# Mutating a minibinder against a Pseudomonadota ATPase with chaperone activity

Target sequence: MFVPMDGEDQQTEIPSSFLALYADARQRLREPLAVVRQRYELCEDLAQLLTGQALGLSQSGTVSDQEVLQRCLAGLRNADSGLSAAEAGWAVQRLAELLGWGWPEPGPQPD

Starting binder: DEEARRLRRILEALRRILRAISEYVRRRLEAADDDDEGDEIWREFIRILLAYRGLYRRVRRAYERVARRQ

Predicted structure:
């Protein structure tokens, strides 16, 4: 549950969506790859750790899936987490993916 | 060997503790009367998750170091 398992042939690859948070206009990383990997692992770990609480709240029937995701986002931005706003957004999108929920934006998910 | 087993037991205990905290926090969130209280509880939970992750990784690294040496 906690540790992601991608494959045994190499280190976990960093998704392009996360790399984009650290890329400049020329698609070069603004930070060393090792730093970006550490940030990715933090955000992914947080998303994984949040799944149980998010699912439990949704199943209780007191809040909608969208409200849960919005609370997670607000909490990540306000909790002295050290996450940037972009990292917090990525983590919540990842959480929604893990749960099979729609992204916290209202309505359909356009490009 | 004995130290490695102790560290593995600590990792297992940390996971059980997080599960218990998560259940307690969920009951608090379900009982919250207004959005401000709920937001405070949620923020506290995220802070706990960050601390848990940090501690879990430190213990796991210590376990790996001991197991590799011995």
């Amino acid at each position: 549950m906690f540790v992601p398992m991608d494959g045994e042939d190499q280190q976990t690859e960093i998704p392009s969506s996360f790399l984009a948070l650290y890329a400049d206009a020329r698609q070069r990383l603004r930070e060393p790859l090792a730093v970006v990997r550490q940030r990715y692992e933090l955000c992914e770990d947080l998303a994984q750790l949040l799944t149980g609480q998010a699912l439990g709240l949704s199943q209780s029937g007191t809040v909608s899936d969208q409200e849960v995701l919005q609370r997670c986002l607000a909490g990540l931005r306000n909790a002295d987490s050290g996450l940037s706003a972009a990292e917090a957004g990525w983590a919540v999108q990842r959480l929604a993916e893990l749960l099979g929920w729609g992204w916290p934006e209202p309505g359909p998910q356009p490009d | 060997d004995e130290e490695a087993r102790r560290l593995r037991r600590i990792l297992e205990a940390l996971r059980r503790i997080l599960r218990a905290i998560s259940e307690y926090v969920r009951r608090r969130l379900e009982a919250a009367d207004d959005d401000d209280e709920g937001d405070e509880i949620w923020r506290e939970f995220i802070r706990i998750l960050l601390a848990y992750r940090g501690l879990y990784r430190r213990v796991r690294r210590a376990y790996e170091r001991v197991a590799r040496r011995q």

All structures and effects here come from comparing computed predictions, not from measurement.

## The middle of binder helix 2

With L18A, W42Y and R53W, the binder is predicted to hold far more loosely than the starting design, our first baseline. No reliable pose emerges. Binder W42 had nestled among target L50, Q53, L57, R71 and C72, and R53 had paired with target D45, while L18 only grazed the target. Any of the mutations could contribute.

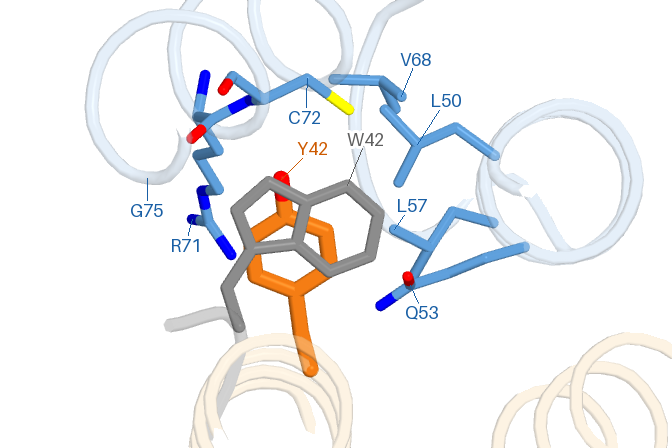
W42Y near target L50, L57 and R71, with the old side chain gray, the new one orange and target residues blue. Dashes in these pictures mark polar contacts in a single prediction; some don't hold up in repeat predictions, and the text doesn't count them.

The sequence containing R53N alone is predicted to bind far more loosely. Asparagine still hydrogen-bonds to target D45, but the salt bridge and the contact with target L42 disappear, as does binder R57's bridge to D45. This acidic patch seems to need arginine's reach and charge.

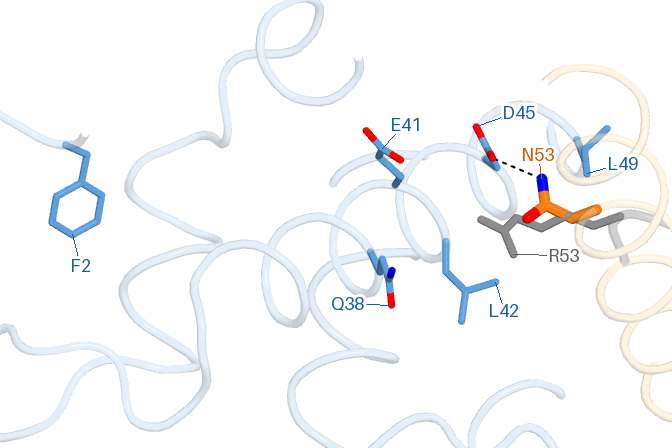
R53N beside target E41, L42 and D45.

What R43S does, basically, is leave predicted binding as it was. Arginine lay against target N78, and serine touches target A79 instead, so the long side chain looks dispensable.

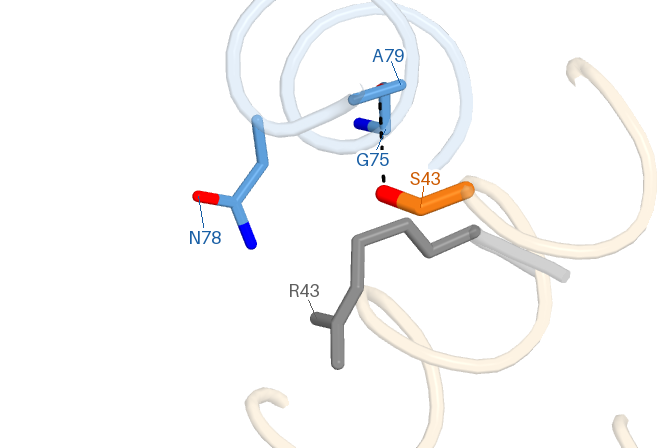
R43S beside target G75, N78 and A79.

## The target's N-terminal loop

As for E64R, the model expects tighter binding. Glutamate had no lasting contact, whereas arginine hydrogen-bonds to the backbone of target E8. Reversing the charge probably also suits this acidic loop. Although binder D35 now sits near the like-charged target E67, this becomes the baseline.

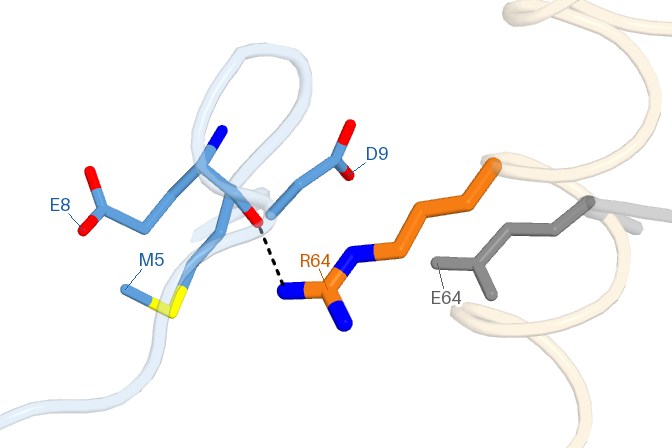
E64R near target M5, E8 and D9.

The design carrying R60Y and Y63W is predicted to bind more tightly. Binder R60 only brushed target M5, but tyrosine lies against target V3 and P4, a good nonpolar surface for a ring. Binder Y56 and R57 also reach P4, and R57 hydrogen-bonds to the M5 backbone. W63 gives up tyrosine's contact with target D6, and binder D35 leaves both target R71 and E67. The contacts point to Y60, though it is not isolated. Both mutations are kept.

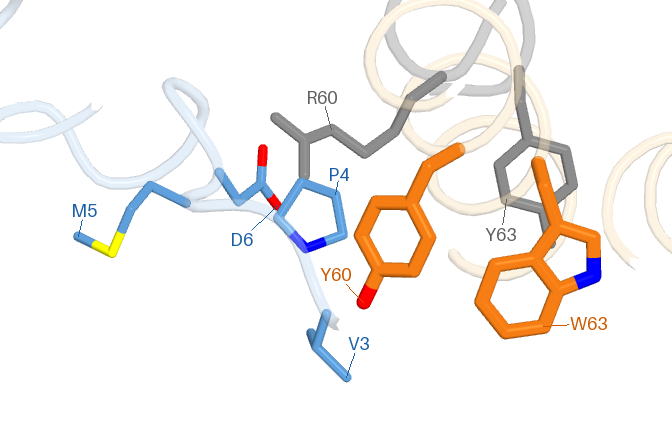
R60Y and Y63W along target V3, P4, M5 and D6.

## Binder helix 1 and its neighbours

R26I with E30L essentially leaves computed binding unchanged. Isoleucine keeps arginine's contacts with target G56 and L57 and adds Q53. Leucine trades a hydrogen bond to target S60 for packing against L57 and S60. Gains and losses may cancel, and the baseline stands.

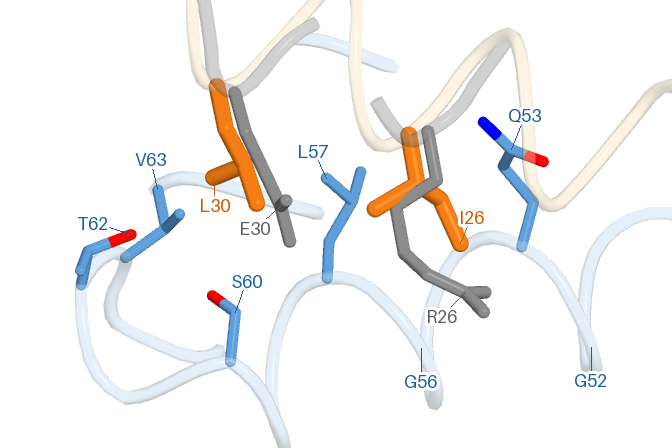
R26I and E30L facing target Q53, G56, L57 and S60.

With R15E, L29T and R43A, predicted binding is looser. E15 moves closer to target M1, T29 leaves target L57 for R71, and A43 only skims target N78 and its neighbours. Binder D39 loses its salt bridge to R71. Since serine was tolerated at 43, I suspect the lost leucine, but cannot separate the effects.

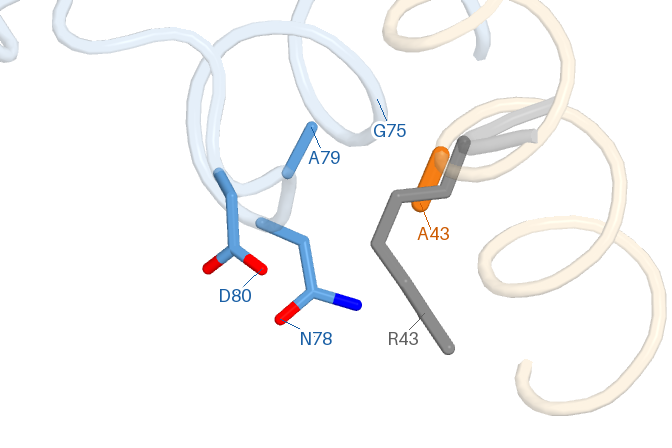
R43A beside target G75, N78 and A79.

## Along binder helix 2

The sequence containing R47Y and R53L is expected to bind far more loosely. It adopts a different pose, with Y47 free of the target and L53 against target L42, L46 and S81. The arginines' salt bridges, to target D80 and D45 respectively, are gone, and nonpolar contact apparently cannot replace them.

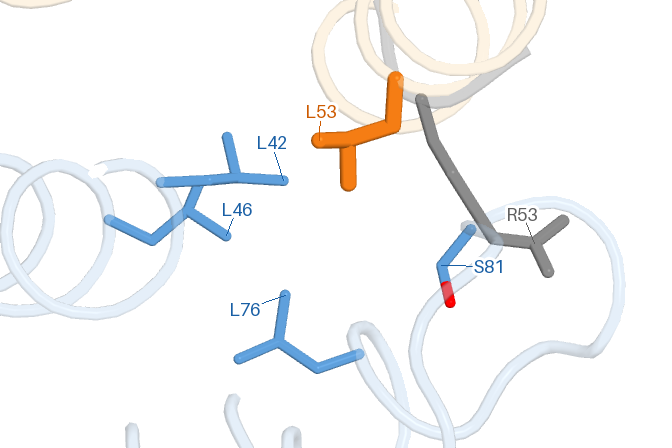
R53L near target L42, L46 and S81, with the old binder laid onto the new pose.

What Y56L does is sharply reduce predicted binding. Tyrosine spanned target F2 and P4, while leucine touches M1 instead. Binder R57 also loses P4 and, farther off, D39 loses target R71. The broad ring probably helps seat the target's loop.

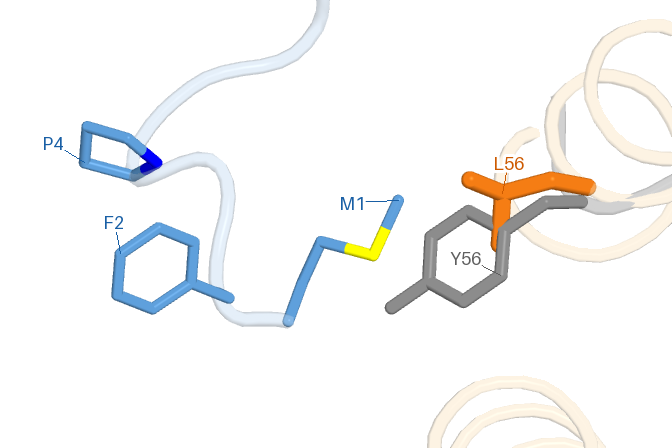
Y56L beside target M1, F2 and P4.

With L18I, D39E and W42V, the modelled hold is far looser. Valine only grazes target R71 and C72, abandoning tryptophan's contacts with target L50 and L57. E39 fails to keep the R71 salt bridge, though binder D35 picks one up, and I18 makes no lasting contact. Lost bulk at 42 is a plausible, unisolated cause.

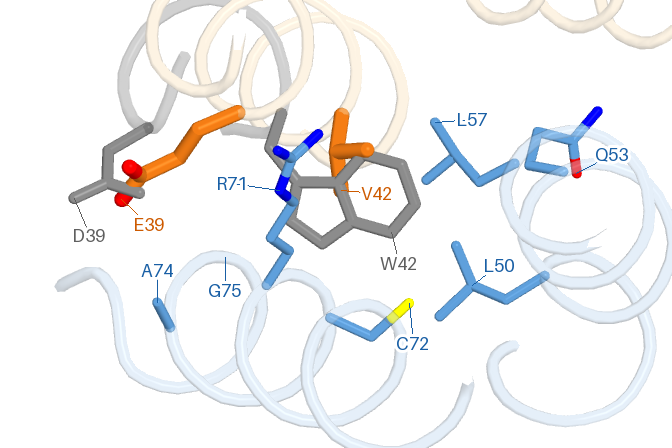
W42V and D39E near target L50, L57, R71 and C72.

## Around target Q53, R71 and L49

The design carrying S22T, G38I and A67L is predicted to bind more tightly. Threonine keeps the backbone hydrogen bond with target Q53 and adds packing there. Isoleucine rests against target R71, which glycine scarcely reached. Binder D35 regains its R71 salt bridge, and W42 gains target V68. Position 67 stays off the target. Filling gaps may explain the gain, and all three mutations join the baseline.

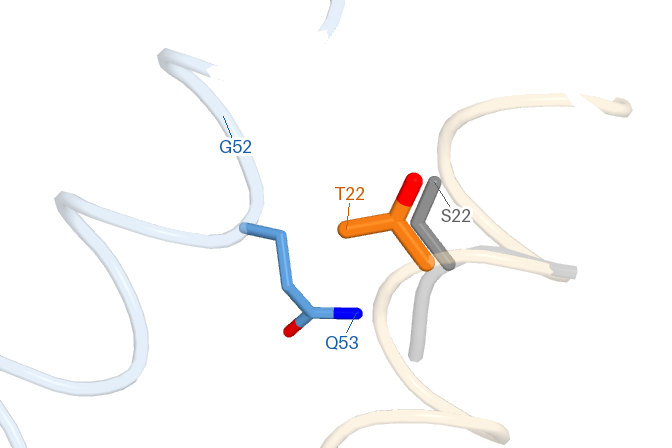
S22T beside target G52 and Q53.

Y52L with R53I cuts predicted binding drastically. The model finds no dependable placement. Binder Y52 had bridged target F2 and L49, and isoleucine cannot supply R53's salt bridge to target D45. Losing that arginine could suffice, so this says little about L52.

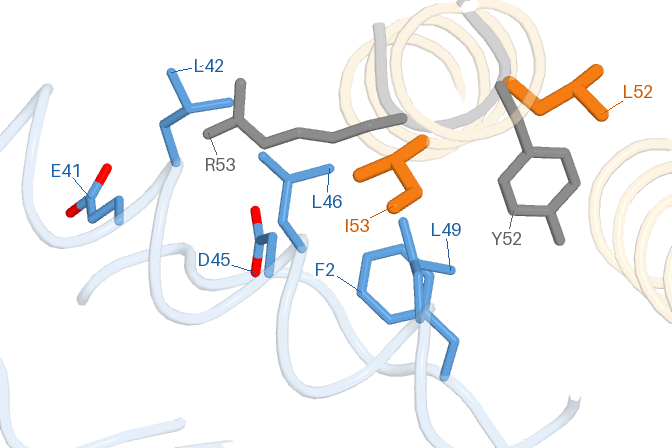
R53I and Y52L near target F2, D45 and L49, with the variant laid onto the earlier pose.

As for L49K and L50Y, the prediction is far looser binding. Again the pose is unresolved. Binder L49 lay against target L49 and L50, and binder L50 against target L46 and S81. A charge and a bulkier ring probably fit this leucine-rich surface poorly.

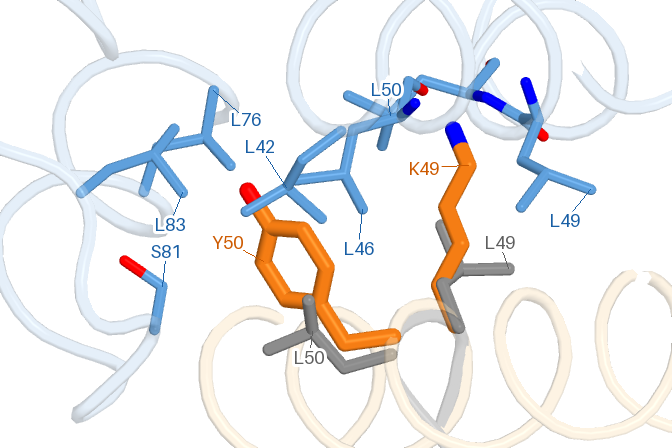
L50Y and L49K near target L46, L49 and L50, with the variant laid onto the earlier pose.

The sequence containing F45L is expected to bind about as tightly as the baseline. Leucine covers target Q53 as phenylalanine did, with some reshuffling of neighbouring contacts. A ring seems unnecessary here, but the mutation is not kept.

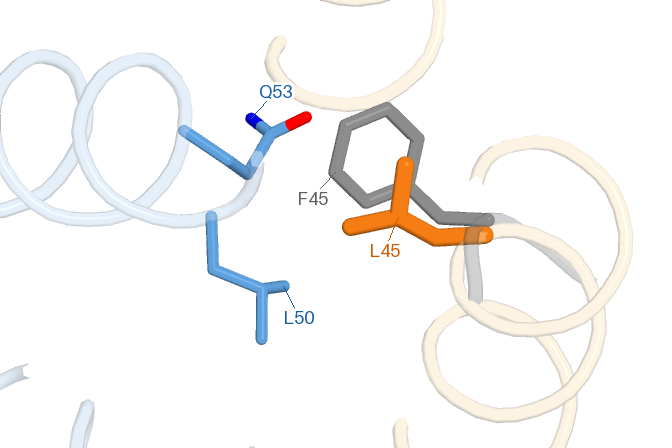
F45L beside target L50 and Q53.

What F45V and Y52Q do is greatly reduce predicted binding. No trustworthy pose remains to inspect. Valine may be too short to cover target Q53, or glutamine too polar to replace tyrosine against target F2 and L49.

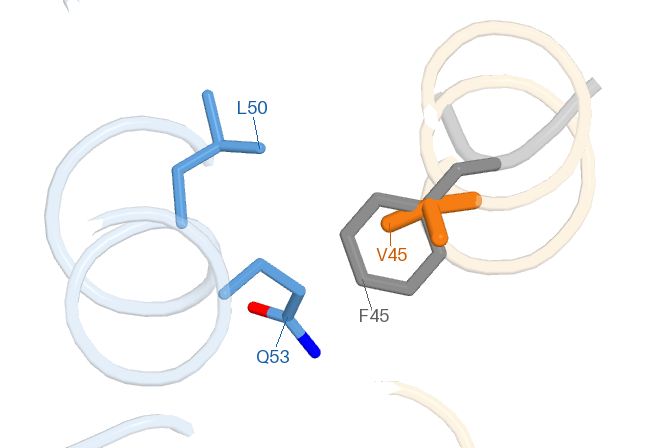
F45V beside target L50 and Q53.

With D35E and R43Y, the binder is predicted to hold far more loosely. The pose shifts: E35 loses the salt bridge to target R71 and only brushes target T62, while Y43 leaves target N78 and A79. Distant contacts with target S60, P4 and M5 also go. Earlier designs fared well without the D35 bridge or the arginine at 43, so those losses hardly explain the drop.

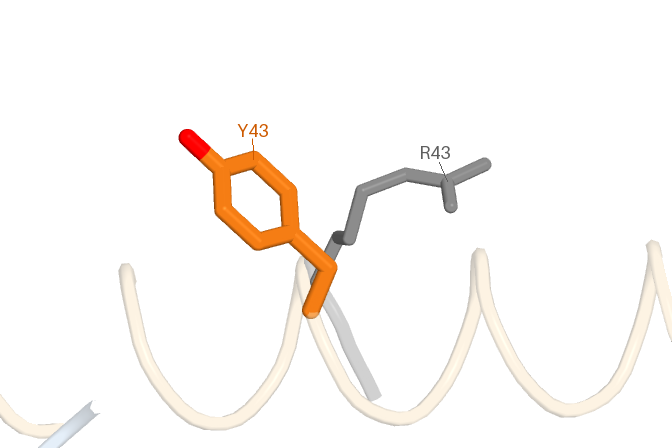
R43Y, with the old binder laid onto the new pose and no target residue close enough to draw.

## What this target wants

The best design carries S22T, G38I, R60Y, Y63W, E64R and A67L. It is predicted to bind far more tightly than the start, with a confidently modelled interface.

Final binder: DEEARRLRRILEALRRILRAITEYVRRRLEAADDDDEIDEIWREFIRILLAYRGLYRRVYRAWRRVLRRQ

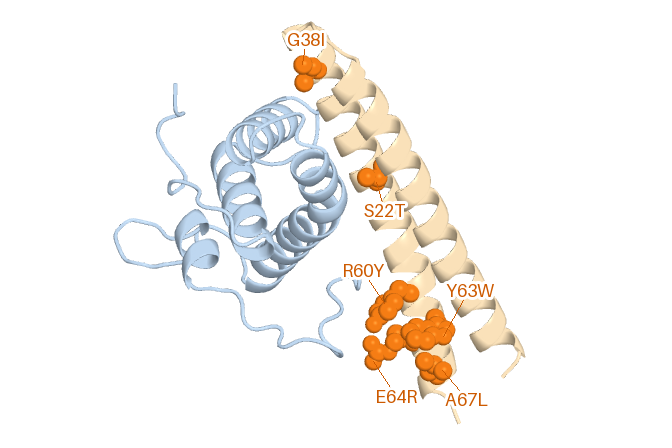
The final complex, with the target pale blue, the binder pale orange and side chains that differ from the start as orange spheres.

The predictions favor a nonpolar core on binder helix 2: bulky W42 against target L57, V68 and C72, phenylalanine or leucine at 45, and I46, L49 and L50 against the target's leucines. Binder T22 and I38 add cover over target Q53 and R71.

They favor aromatic rings at binder 52, 56 and 60 along target F2 to P4, with the clearest evidence for Y56. Charges should be complementary: binder R53 and R57 at the target's E41/D45 patch, R61, R64 and R68 toward target D6 and E8, and D35 and D39 beside target R71.

Above all, the predictions argue against replacing R53 or trading Y56 for leucine. Less certainly, since these mutations came in groups, avoid shrinking W42, putting charge or extra bulk at 49 and 50, or making 29 or 52 more polar.